Side-chain substitutions in a nanobody against an SCP2 domain-containing protein

The target was an SCP2 domain-containing protein from Sulfobacillus.

Target sequence: MAVFESAQALEDVLGNFFERLRSVEQAYLIHQIGGTLEFVFRNPATRIRWIPESPNAPLPFRVAYGSPTDSVLLTFEQDGDTAHRFWLGRVNLQQALARQQVVAHGPLSRAMKLIPHLDTIYPLYREYLQEIGRSDLLEVGR

Starting nanobody, numbered sequentially along the chain: QVQLQESGGGLVQPGGSLRLSCAASGTDLSLYLNGWYRQAPGKERELVASINSSDRTNYAESVEGRFTISRDNVKNTLYLQMNSLKPEDTAMYYCRDFGHKSWGQGTQVTVSS

Computed backbone of the complex, before any changes:
């Protein structure tokens, strides 16, 4: 069964996790991407964007949901289940790209700059799931 | 330093209403995910309502349709409107800005005939 039963469920869990990420030190890596990063999900179908803010903004990016689409520099397409497992630290991004479990559109070399920092993010997703009362999701997709 | 001050709790009869307030300083609530937790004696804190920086809301099943979370960005204040209160809603209520780890002292809600 799908980890997220609806687009709303996915947006509530992953979108709000992305909101949490806006305040961590690693969030400034968005500026190395150089434009909007979009996550396109299937099963359930939805999309979430990280939109860079100006250098004067209090946080380095904002989170946007669904349509309409602004210009997007880099897109990652994946199933909701793959996305969940990825943030749990159970998916190697380079392998997932090679196997087309994650499909990227745009300047992929910029995505590779994120890889060295992912190990510091994975514990935050697990901690977040506990804090929102979704510890049930820690066991899913093992 | 982030400070969160909850208020508005009290004793109310079943079916009644209360409005909780959470005044924030040292943070801008509009930038983050915010939420209301509750903790009944002998139980763990549970998230009952949340609102994110895009004003999207989420509710625990036990309170959906009865509780409404909202935020006044000018006053930097988070609210929880609680209607149709039940004895099982009796708990200490806390607000939280998810960008920070600290908790306030909370405000007690007691629903009793």
């Amino acid at each position: 069964m799908a980890v997220f039963e609806s687009a709303q469920a996915l947006e509530d869990v992953l979108g709000n996790f992305f909101e949490r990420l806006r305040s961590v030190e690693q969030a400034y890596l968005i500026h190395q991407i150089g434009g909007t990063l979009e996550f396109v999900f299937r099963n359930p179908a939805t999309r979430i964007r990280w939109i860079p803010e100006s250098p004067n903004a209090p946080l380095p990016f904002r989170v946007a949901y669904g349509s309409p689409t602004d210009s997007v520099l880099l897109t990652f397409e994946q199933d909701g289940d793959t996305a969940h497992r990825f943030w749990l630290g159970r998916v190697n991004l380079q392998q997932a790209l090679a196997r087309q479990q994650v499909v990227a559109h745009g300047p992929l070399s910029r995505a590779m700059k994120l890889i060295p920092h992912l190990d510091t993010i994975y514990p935050l997703y697990r901690e977040y799931l506990q804090e929102i009362g979704r510890s049930d999701l820690l066991e899913v997709g093992r | 330093q982030v400070q969160l001050q909850e208020s508005g709790g009290g004793l109310v009869q079943p079916g009644g209403s209360l409005r909780l307030s959470c005044a924030a300083s040292g943070t801008d609530l509009s930038l983050y995910l915010n939420g209301w937790y509750r903790q009944a004696p002998g139980k763990e804190r549970e998230l009952v309502a949340s609102i994110n920086s895009s004003d999207r809301t989420n509710y625990a099943e036990s309170v959906e349709g009865r509780f409404t979370i909202s935020r006044d960005n000018v006053k930097n204040t988070l609210y929880l409107q609680m209607n149709s209160l039940k004895p099982e809603d009796t708990a200490m209520y806390y607000c939280r800005d998810f960008g920070h780890k600290s908790w306030g002292q909370g405000t007690q809600v007691t629903v009793s005939s």

No experimental measurements were used, so all structures and binding effects are computational predictions.

The L33A/F98E variant was predicted to bind far less strongly than the starting design, which remained the parent sequence. In the binder's CDR1, Leu33 had rested against target Asn16, whereas alanine made no steady contact. In CDR3, Glu98 traded the phenylalanine's packing on target Ile132 for a salt bridge with target Arg20, near the like-charged Glu131. Hydrogen bonds from binder Tyr37 to the target's Glu131 backbone and from binder Asn58 to target Asp12 also disappeared. Either substitution could have been responsible.

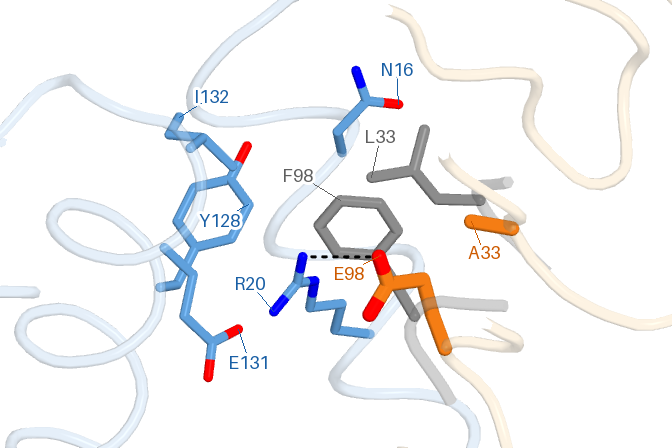
L33A/F98E with target Asn16, Arg20, Glu131 and Ile132, showing old side chains in gray, new ones in orange and target residues in blue. Only one of the repeated predictions is pictured each time, with dashes for its possible hydrogen bonds; a bond that most other predictions lack is treated as absent in the text.

L31P yielded a much looser predicted binder and was dropped. Proline kept this CDR1 position's backbone hydrogen bond to target Arg22 but lost the leucine's packing against the target loop residues Pro58 and Leu59. Its short ring probably could not reach them, and may also have constrained the binder's loop.

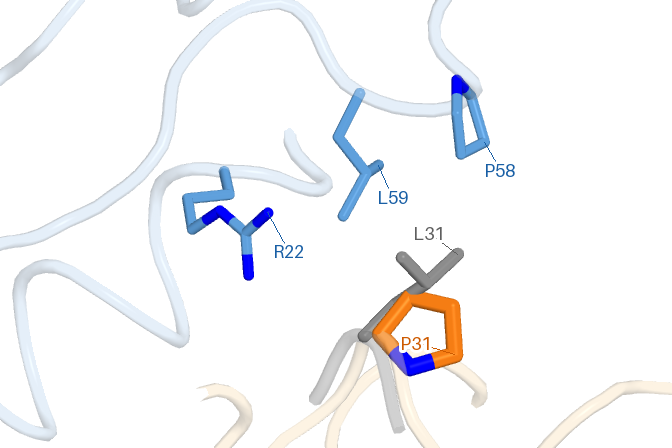
L31P with target Arg22, Pro58 and Leu59.

With N52D/G99A, modelled binding moved sharply downward, leaving the parent sequence unchanged. Asn52 in CDR2 had hydrogen-bonded to target Asn16 and Tyr65 and lain against Glu19, while Gly99 in CDR3 only grazed target Ser23. The variant could not be placed reliably on the target. Aspartate beside Glu19 might cause repulsion, but its effect was not separated from the alanine's.

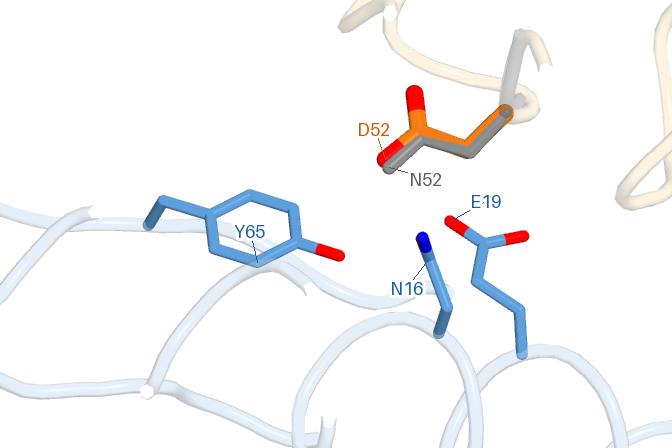
N52D, laid onto the earlier design's pose, with target Asn16, Glu19 and Tyr65.

T57M roughly matched the parent sequence in predicted binding and was not adopted. Thr57 in CDR2 had only brushed target Gln8 and Asp12, and methionine found no lasting contact, suggesting that this side chain contributed little.

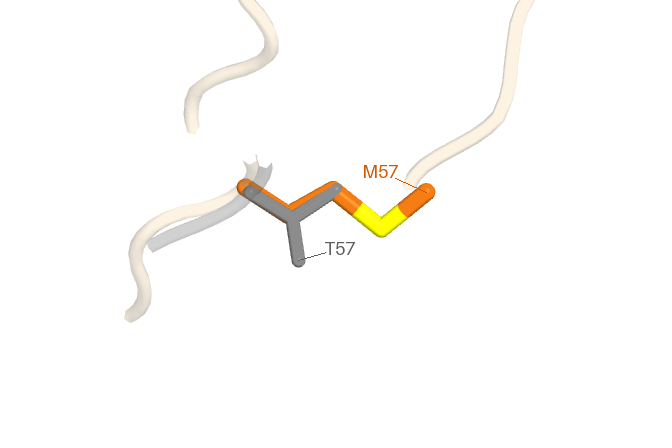
T57M, with no target residue close enough to be drawn.

For R96N/F98Y, computed affinity fell, and the pair was discarded. In CDR3, Arg96 had formed a salt bridge with target Glu131, whereas asparagine made no steady contact. Tyr98 lay against target Arg20 instead of Ile132. Binder Tyr37 and Asn58 again lost their hydrogen bonds. The new packing may not have repaid these losses, though neither substitution was isolated.

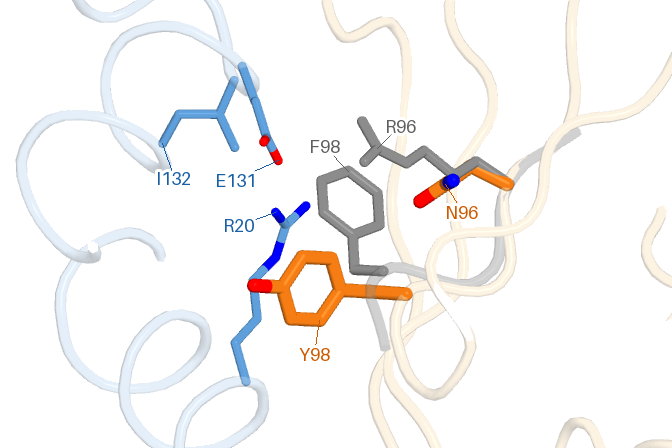
R96N/F98Y with target Arg20, Glu131 and Ile132.

The L33V/N52Q variant was expected to bind far less strongly and was set aside. No dependable pose emerged to replace the contacts of binder Leu33 with target Asn16, or of binder Asn52 with target Asn16, Glu19 and Tyr65. Valine is shorter than leucine and glutamine longer than asparagine, so either might have spoiled the fit.

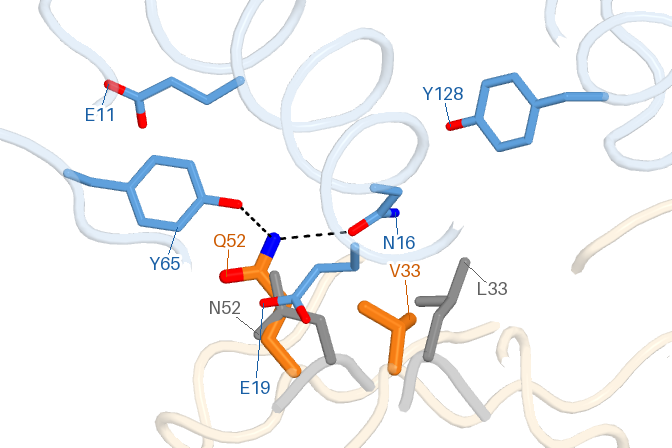
L33V/N52Q with target Asn16, Glu19 and Tyr65.

L33F produced a looser binder in the prediction and was not kept. Phenylalanine packed on target Asn16 just as leucine had, so the contacts did not explain the decline. A bulky, flat ring may simply have fitted less well.

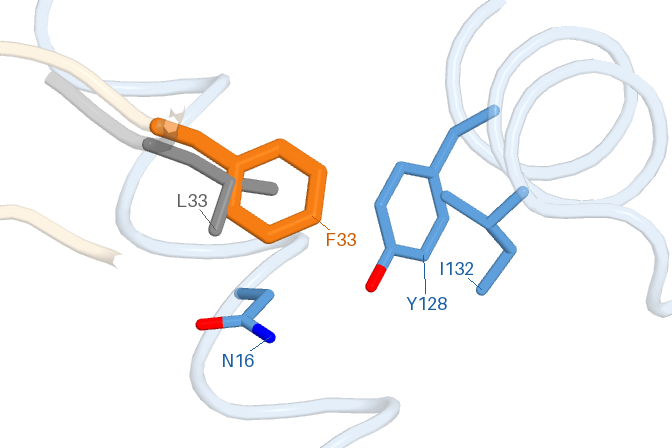
L33F with target Asn16, Tyr128 and Ile132.

After F98D, modelled binding moved upward, and this variant became the parent sequence. Aspartate gave up packing on target Ile132 and formed a salt bridge with target Arg20. That attraction apparently outweighed both the nearby negative charge of target Glu131 and the loss of the hydrogen bonds from binder Tyr37 and Asn58. Those bonds had also vanished in the earlier position 98 variants, so their loss alone was a poor guide to the outcome.

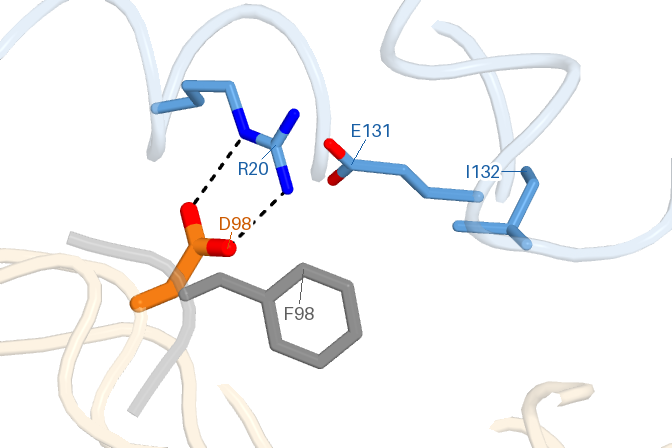
F98D with target Arg20, Glu131 and Ile132.

N52S underperformed the new parent sequence in predicted binding and was dropped. Serine still touched target Glu19 but lacked the hydrogen bonds to Asn16 and Tyr65, and binder Ser54 lost its bond to the target's Val63 backbone. Binder Leu33 gained packing on target Glu19, while framework Tyr37 and Leu47 gained contacts with target Ile132. These evidently did not compensate, suggesting that the reach and bonding of the asparagine amide mattered.

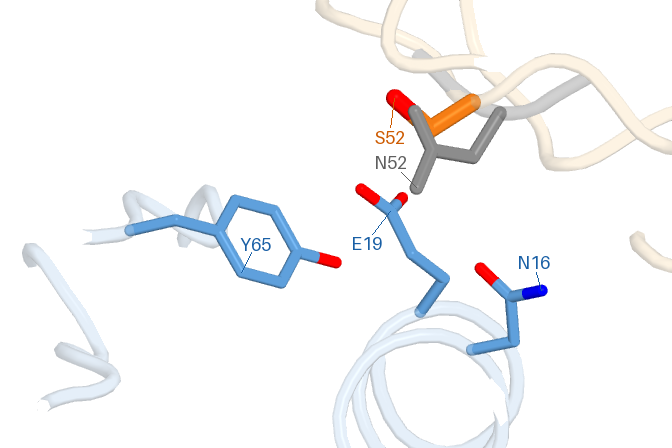
N52S with target Asn16, Glu19 and Tyr65.

For R96Q/K101R, computed affinity rose, and both substitutions joined F98D in the parent sequence. With Asp98 present, binder Arg96 had no longer bridged to target Glu131 and had sat near the positive target Arg20. Neutral glutamine removed that like-charge pairing and hydrogen-bonded to Glu131. Also in CDR3, Arg101 lightly touched target Leu124, where lysine had made no steady contact. The contacts made glutamine the likelier contributor, but neither substitution was tested alone.

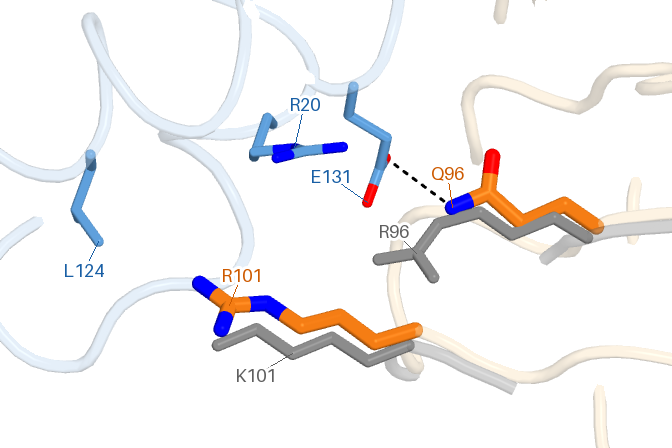
R96Q/K101R with target Arg20, Leu124 and Glu131.

The N58S variant probably bound about as strongly as the parent sequence and was not carried forward. Serine kept this CDR2 position's packing on target Asp12 and added a hydrogen bond to it. Such a bond can bring little net benefit when both partners could bond to water instead.

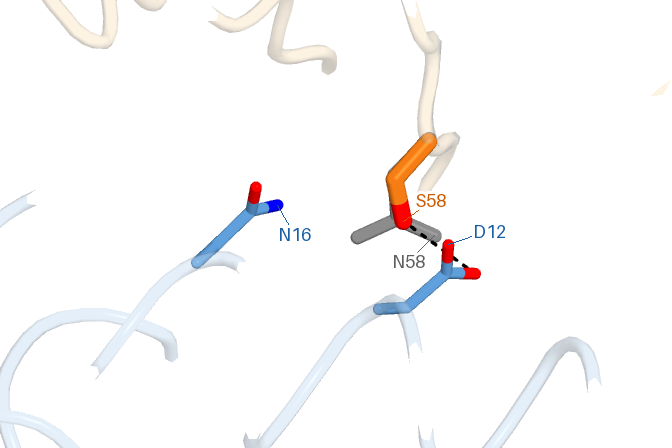
N58S with target Asp12 and Asn16.

Y32K gave a far looser modelled binder and was discarded. Tyr32 in CDR1 had packed on target Leu59, whereas lysine only skimmed Glu19, Arg22 and Leu59. Binder Ser54 also lost its bond to the target's Val63 backbone. A flexible, charged chain was probably a poor replacement for an aromatic ring against leucine.

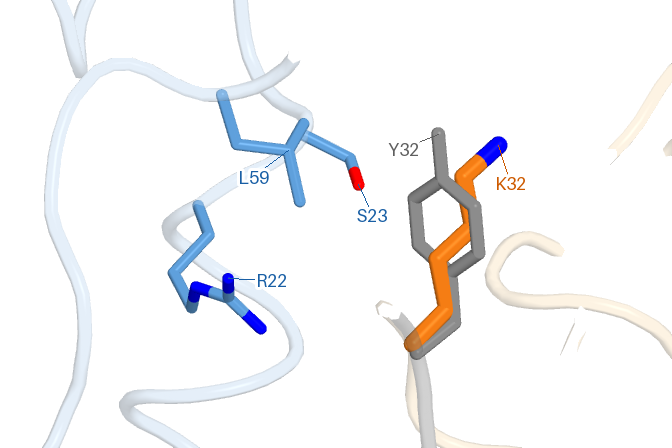
Y32K with target Arg22, Ser23 and Leu59.

With S53D, predicted binding moved steeply downward, so the parent sequence stayed. Ser53 in CDR2 had hydrogen-bonded to both target Glu19 and Arg22. Aspartate formed a salt bridge with Arg22 but brought negative charge close to Glu19, and the pose shifted. Binder Asn52 exchanged its bonds to target Asn16 and Tyr65 for one to Glu19, and binder Ser54 let go of target Val63, although binder Leu33 and Tyr37 gained packing. A small hydroxyl, which can both donate and accept hydrogen bonds, seemed better suited to these oppositely charged neighbours.

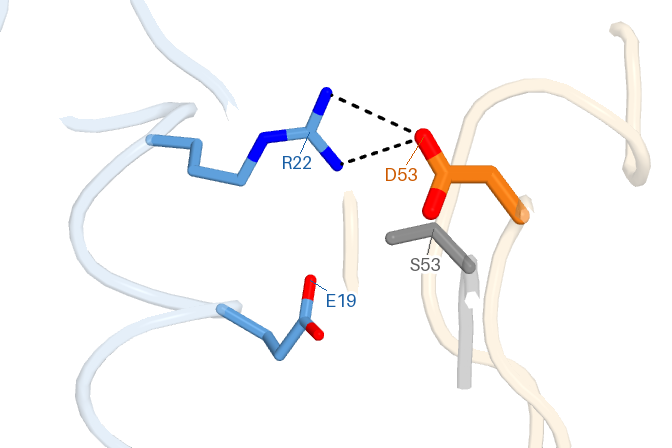
S53D with target Glu19 and Arg22.

G99L fell short of the parent sequence in computed binding and was not retained. Leucine grazed target Ser23, as glycine had, and also Leu59, while binder Tyr32 gained packing on target Glu19 and hydrogen bonds to the backbone of Glu19 and Arg20. These additions did not explain the loss, though CDR3 may have needed glycine's backbone freedom.

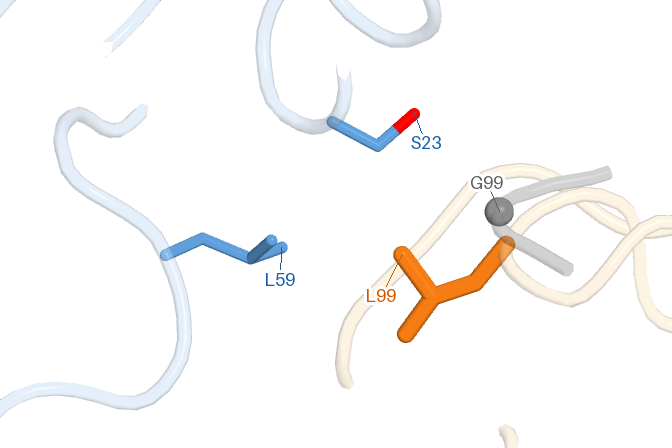
G99L with target Ser23 and Leu59.

For D98E, predicted affinity fell sharply, and aspartate was kept. Glutamate preserved the salt bridge with target Arg20 and no longer sat close to Glu131, but it lost the packing against Arg20. With the charge unchanged, the longer side chain was the likely problem. It may also have contributed to the L33A/F98E result.

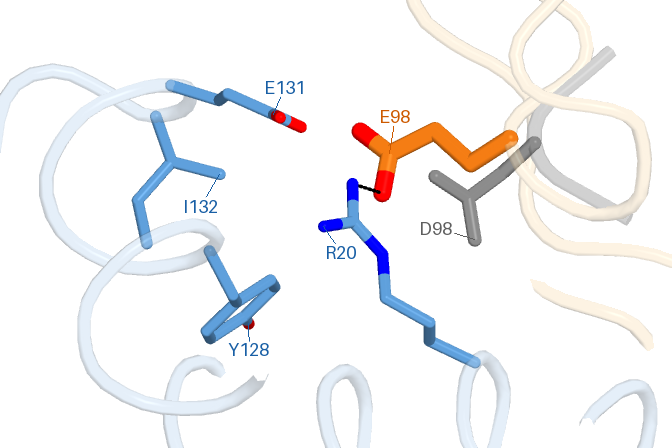
D98E with target Arg20, Tyr128, Glu131 and Ile132.

The best design overall carried R96Q/F98D/K101R. It was predicted to bind far better than the starting nanobody, with a confidently modelled interface.

Final sequence: QVQLQESGGGLVQPGGSLRLSCAASGTDLSLYLNGWYRQAPGKERELVASINSSDRTNYAESVEGRFTISRDNVKNTLYLQMNSLKPEDTAMYYCQDDGHRSWGQGTQVTVSS

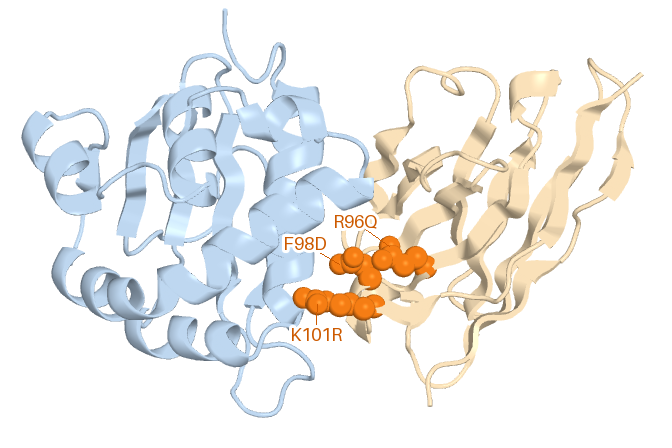
The whole final complex, with the target in pale blue, the binder in pale orange and side chains that differ from the start as orange spheres.

For this target, the predictions favored a short acidic side chain at binder position 98, against target Arg20, with aspartate well ahead of glutamate. Alongside it they favored neutral Gln96 bonding to target Glu131, tested only together with Arg101. In CDR2 they favored keeping Asn52 for target Asn16 and Tyr65, and Ser53 for Glu19 and Arg22. In CDR1 they favored Leu31 and Tyr32 against the target's Pro58 and Leu59 loop, and Leu33 against Asn16. Binder Ser54, Arg56, Tyr37 and Leu47 contacted target Val63, Glu11, Glu131 and Ile132, respectively, but were never varied, while positions 57 and 58 tolerated the substitutions tried.

The predictions argued against acidic side chains beside target Glu19, and against proline at binder position 31, lysine at 32, or extra bulk at 33 and 99. A new salt bridge was favored only where the side chain also appeared to fit its surroundings.